Reading the interface between a minibinder and a rotifer methyltransferase domain

The starting design is an 87-residue minibinder that lays its first helix and a beta sheet against the target, an O-methyltransferase domain-containing protein from Rotaria sordida. All structures are computed, and each mutation's effect is inferred from how a prediction model rates the interface, with nothing measured.

Target: MSSFKRRTINELCDHVDFSSYSTLLDIGDSLGDLSQTIVKRYPHINALSLDLPEVTCYALSLTIDHSNVQYVAGDFFDEKWPNEIIEKISMIDLVPLKYIIHDWPYNRRKFLIEKVYKLLISV

Starting design: QSNLEKLIDFLPEFEPFAFFAFNKENKTLIAIIYDKEEKEFEVYLGKANVVKTFKYEKKEEVKEFIKKLKKELKNKKNGKDLFPFAV

The binder's first helix and the following loop rest on the target's R7, L12, H15 and V16. Its first strand pairs with a target strand, hydrogen bonding to the backbone of V95 and L97. The rest of its sheet covers the target helix bearing Y106, R109, I113 and Y117. Each design is compared with the parent sequence, the best one so far, and mutation positions always refer to the binder.

What happens with K to R at position 6 in the helix, F to I at position 17 in the first strand, and I to E at position 33 in the second? Computed binding goes up, and all three are kept. The arginine reaches the target's H15 as well as V16. The smaller isoleucine gives up target L12 and L34 but touches P96 and K98. The glutamate leaves target R109 to hydrogen bond with the backbone of I101. Binder E15 also gains a salt bridge to target K98, while those to R109 disappear. No one mutation can take the credit.

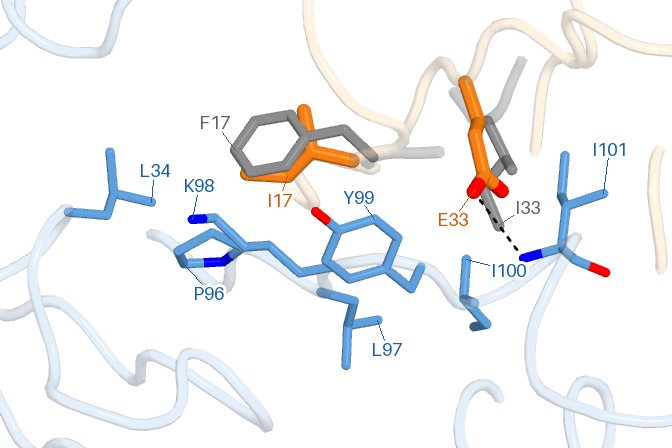
F to I at position 17 and I to E at position 33 near target P96, K98 and I101, with old side chains gray, new ones orange and target residues blue. The close-ups each come from a single predicted structure, whose polar contacts are dashed; the text goes by what most predictions agree on, which may be fewer bonds.

How does the design fare with R to H at position 6, E to L at position 33, and K to Q at position 47 in the third strand? It scores below the parent sequence, and the model cannot place it reliably. Leucine cannot make the glutamate's hydrogen bond to target I101, and histidine has less reach than arginine, but there are no dependable contacts to test either explanation.

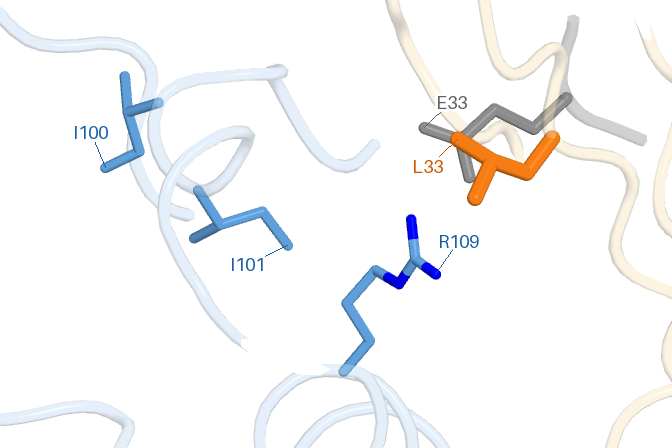
E to L at position 33, with target I100, I101 and R109.

What does A to F at position 21, in the first strand, do? It is predicted to improve binding and is carried forward. The alanine only grazes the target's Y21, D93 and L94, whereas the phenylalanine settles against Y21 and L94. As the sole mutation, the ring earns the credit, probably by filling hydrophobic space that a methyl group leaves open.

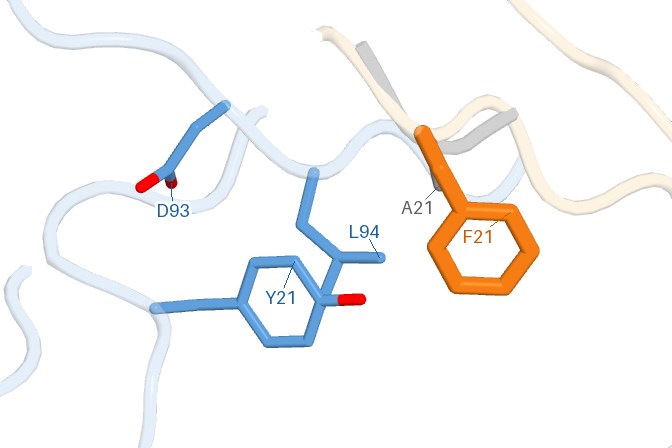
A to F at position 21, with target Y21, D93 and L94.

What follows from R to K at position 6, with Y to F at position 44 and K to I at position 47 in the third strand? Predicted affinity falls. The lysine still touches target H15, but the backbone hydrogen bond there is gone. The phenylalanine keeps target I113 and adds R109, and the isoleucine stays on Y117. Binder E13 also slips off target R7. A looser helix could explain the result, though the mutations are not separated.

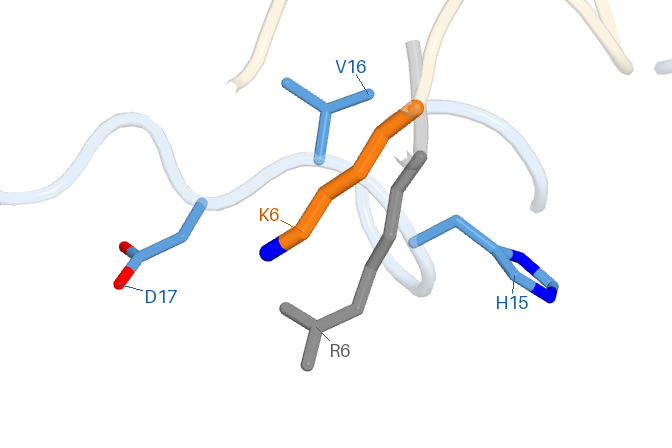
R to K at position 6, with target H15, V16 and D17.

Does N to G at position 49, in the loop between the third and fourth strands, matter? Computed binding is essentially unchanged, so the parent sequence stays. Neither residue makes lasting contact with the target, and the neighboring binder A48 loses touch with target I113 at no evident cost.

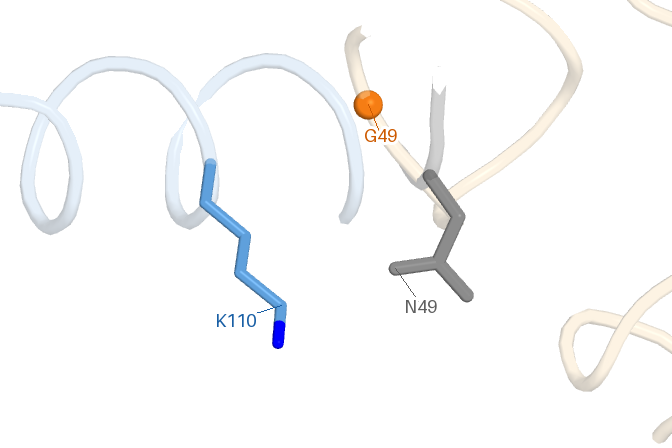
N to G at position 49, with target K110.

What about N to Q at position 3 in the helix, F to Y at position 22 in the first strand, and A to S at position 48 in the loop? Together they are predicted to destabilize the complex. The glutamine keeps the same contacts with target V16 and D17. The tyrosine retains the ring's contacts and adds a hydrogen bond to the backbone of target L120. The serine, however, loses the alanine's hold on target K110 and I113. That may contribute, as may the cost of taking a hydroxyl out of water.

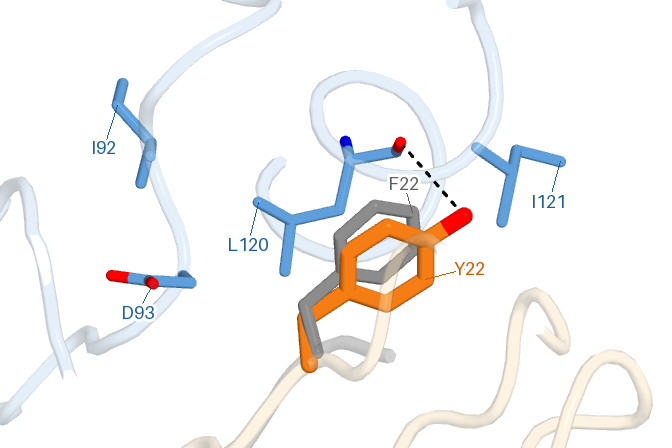
F to Y at position 22, with target D93, L120 and I121.

What is the effect of F to L at position 20 in the first strand and T to V at position 53 in the fourth? This design scores above the parent sequence and replaces it. The leucine preserves the backbone bond to target V95 and the contacts with V95, L97 and I113, and also reaches V116. Its branched shape may suit this aliphatic pocket better than a flat ring. Position 53 makes no consistent contact before or after, but valine favors strands and could help indirectly.

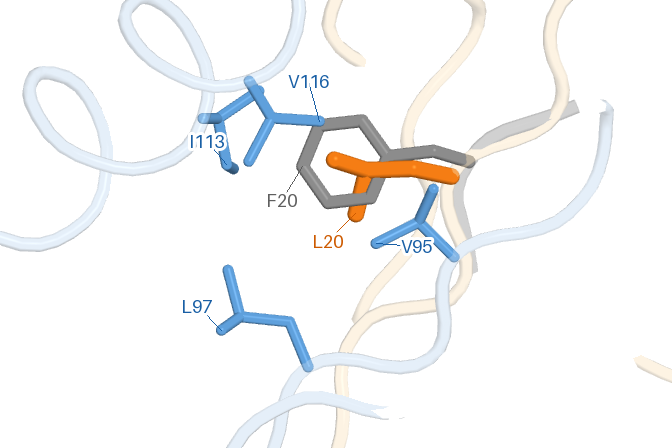
F to L at position 20, with target V95, L97, I113 and V116.

How does the helix respond to L to A at position 7? Computed binding goes down sharply, and no reliable arrangement of the complex emerges. The leucine rests on target V16, which a methyl group would struggle to reach. Its hydrophobic bulk probably seats the helix on the target, and may also support the binder's own fold.

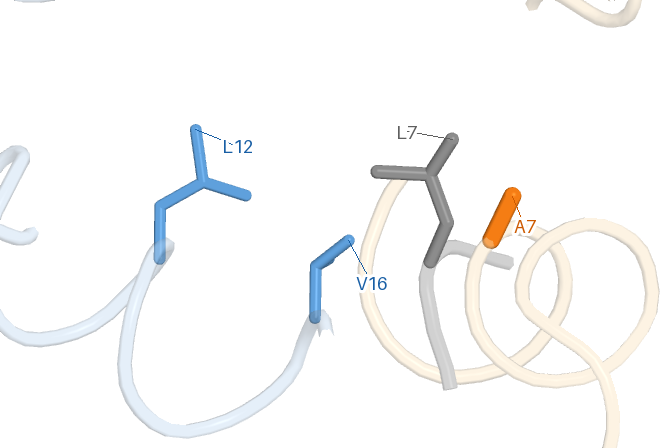
L to A at position 7, with target L12 and V16.

What comes of L to N at position 7, L to F at position 20, and A to S at position 31 in the second strand? The combination is predicted to impair binding severely, leaving the binder's placement uncertain. Polar groups replace the hydrophobic ones facing target V16 and I113. Since an earlier parent sequence tolerates phenylalanine at position 20, and losing leucine at position 7 is costly alone, the asparagine is a likely cause.

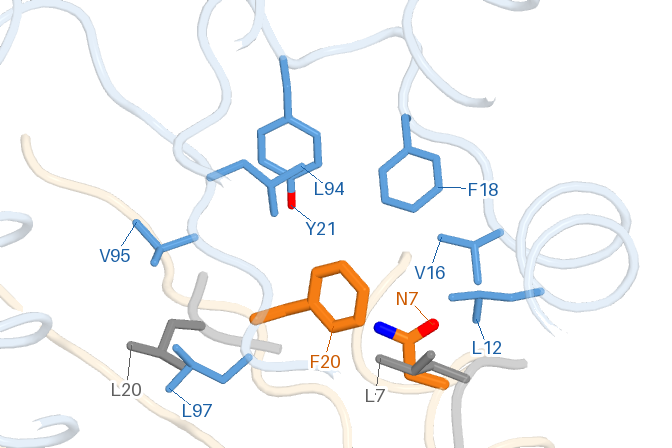
L to F at position 20 and L to N at position 7, with target V16, V95 and L97.

What does L to V at position 20 do on its own? Predicted affinity falls. The valine keeps the backbone bond to target V95 and still touches V95 and L97, but no longer reaches I113 or V116. It appears too short to bridge the target's strand and helix, as both leucine and phenylalanine can.

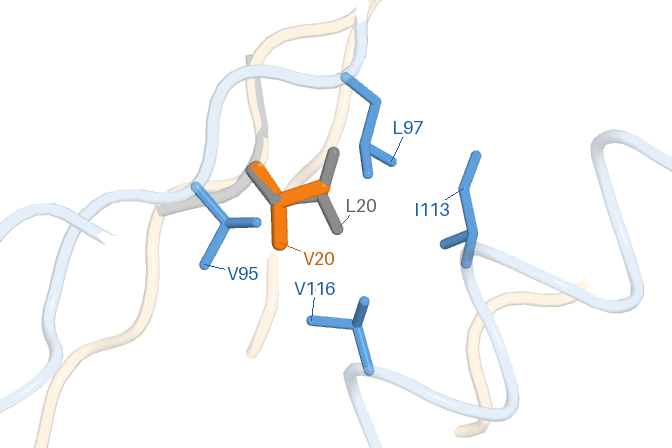
L to V at position 20, with target V95, L97, I113 and V116.

What happens with F to M at position 10 in the helix, F to M at position 14 just beyond it, and A to F at position 31? The design scores far below the parent sequence. Methionine at position 10 keeps the same partners, but at position 14 it loses target T8 and I9. The new ring at position 31 adds target L97, while binder L20 loses I113 and binder E15 loses its salt bridge to K98. Crowding by the ring and looser packing by the flexible methionines are both plausible.

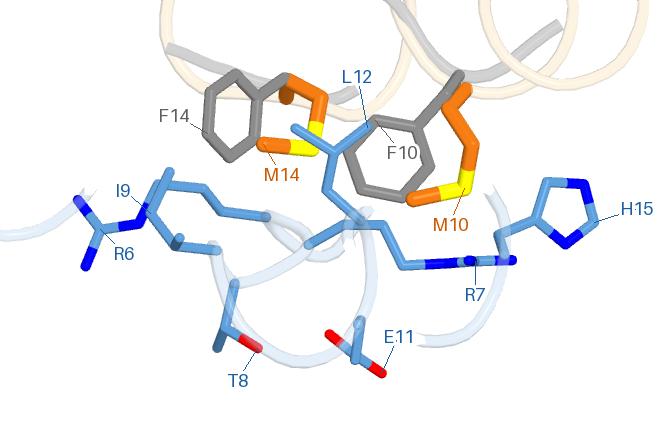
F to M at positions 10 and 14, with target R7, T8, I9, L12 and H15.

How about R to L at position 6, A to Y at position 18 in the first strand, and K to L at position 27 in the second? Computed binding drops steeply, and the model settles on no trustworthy pose. Leucine cannot supply the lysine's hydrogen bond to the backbone of target V123, and tyrosine adds bulk where the binder's strand pairs with target L97. Which mutation matters most is unresolved.

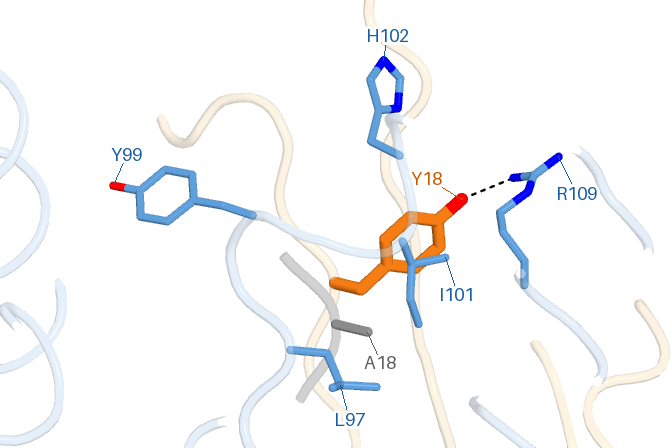
A to Y at position 18, with target L97, Y99 and I101.

What does N to G at position 49 do in the present parent sequence? It is predicted to stabilize the complex and is kept. The asparagine only brushes target K110 and E114. With glycine, the binder's backbone at positions 47 and 49 hydrogen bonds to target Y117, and binder V51 shifts from target K110 to E114. Glycine's flexibility probably lets the loop fit closer. Its earlier lack of effect suggests that this depends on the mutations since made at positions 20 and 53.

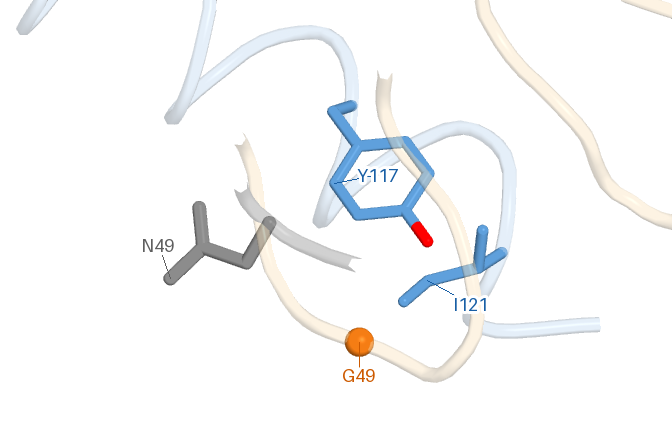
N to G at position 49, with the old binder laid onto the new pose beside target Y117 and I121.

Does K to R at position 24, in the loop after the first strand, make a difference? The design scores about level with the parent sequence and is not adopted. The lysine touches target M91, while the arginine hydrogen bonds to the backbone of I89, S90 and L120. These bonds may merely replace ones to water.

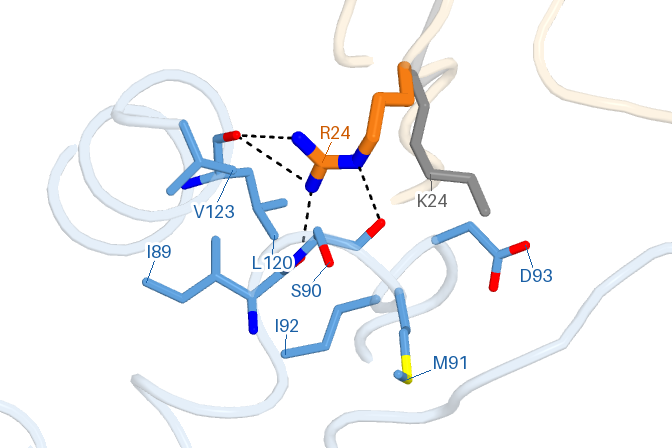
K to R at position 24, with target I89, S90, M91 and L120.

What results from F to Y at position 10, L to V at position 20, and K to Y at position 47? They are predicted to impair binding. The tyrosine at position 10 loses target E11 and L12, and the valine again falls short of I113 and V116. Position 47 keeps its backbone bond to target Y117. The valine is unfavorable alone in an earlier parent sequence, so it probably contributes here.

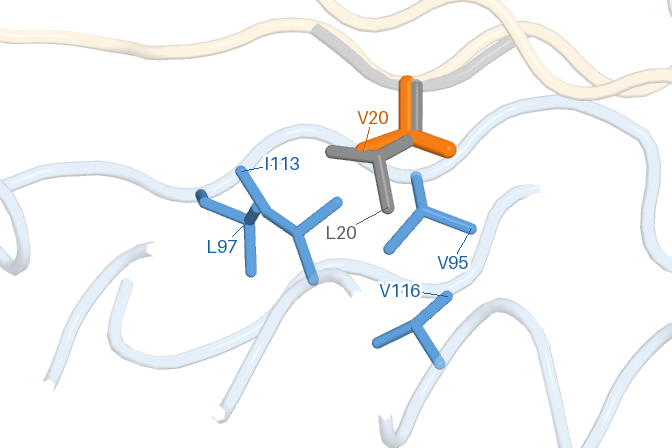
L to V at position 20, with target V95, L97, I113 and V116.

What is the effect of K to R at position 39, in the third strand? Computed binding goes down. The lysine has no regular partner, and the arginine touches the target's terminal M1. Elsewhere, binder F19, K27 and E42 lose target L12, I121 and Y106 respectively, while other contacts form. These scattered shifts do not clearly explain the result.

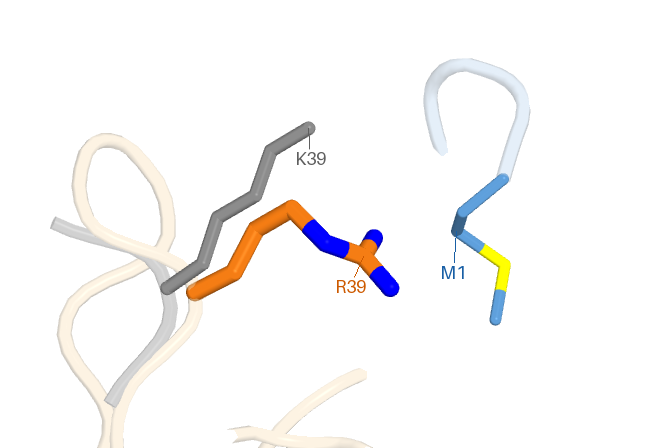
K to R at position 39, with target M1.

How does E to Y at position 15, in the loop before the first strand, compare? Predicted affinity holds about steady, and the glutamate stays. The tyrosine gives up the salt bridge to target K98 but still lies against the target's R6 and K98, and adds I9. Extra packing may offset the lost charge pair.

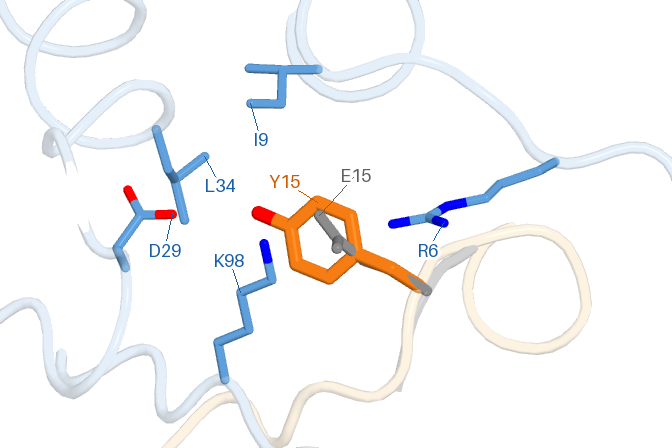
E to Y at position 15, with target R6, I9 and K98.

What happens with F to Y at position 10 and A to F at position 18? Predicted affinity falls a long way. The tyrosine hydrogen bonds to target H15 but leaves R7, E11 and L12. The phenylalanine keeps the backbone bond to target L97 and presses against L97, I101 and I113. Meanwhile, binder R6, E13 and E15 lose contacts with target H15, R7 and K98 respectively. Either mutation may be displacing the helix and its loop.

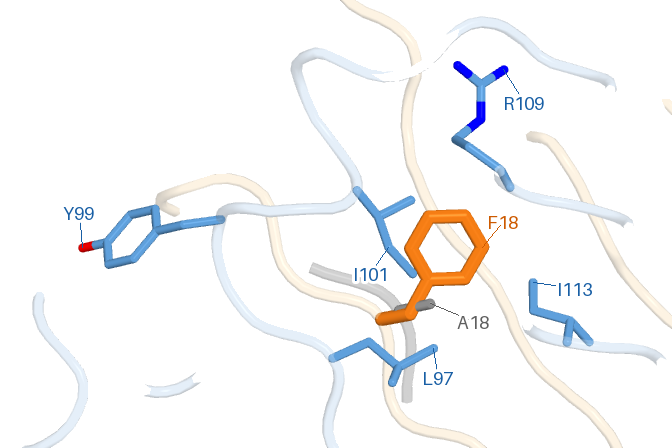
A to F at position 18, with target L97, Y99, I101 and I113.

The best design overall has a confidently predicted interface and scores far above the start. It carries R6, I17, L20, F21, E33, G49 and V53 as its new residues.

Final design: QSNLERLIDFLPEFEPIAFLFFNKENKTLIAIEYDKEEKEFEVYLGKAGVVKVFKYEKKEEVKEFIKKLKKELKNKKNGKDLFPFAV

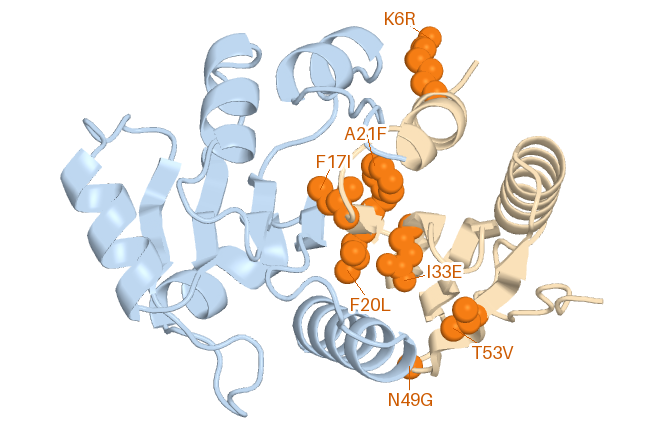
The final complex, with the target pale blue, the binder pale orange and the side chains that differ from the start as orange spheres.

The predictions favor a binder whose first strand pairs with the target's backbone at D93, V95 and L97, with side chains sized to their surroundings. Position 20 suits leucine, which reaches target I113 and V116 where valine cannot. Position 21 benefits from a ring against target Y21 and L94, and binder F22 covers target L120 and I121. Alanine looks safest at positions 18 and 31, although replacements there appear only alongside other mutations.

In the helix, the clearest preference is for leucine at position 7 against target V16. Arginine at position 6 and phenylalanines at positions 10 and 14, covering the target from R7 to H15, are supported less directly. Across the sheet, acidic residues at positions 33, 35 and 42 complement target R109 in the final model, and glycine at position 49 lets the loop meet target Y117.

The predictions argue against shrinking the leucines, putting large rings at the snug alanine sites, or trading hydrophobic packing for polar groups. Extra contacts at the edges, as at positions 24 and 39, bring no predicted gain.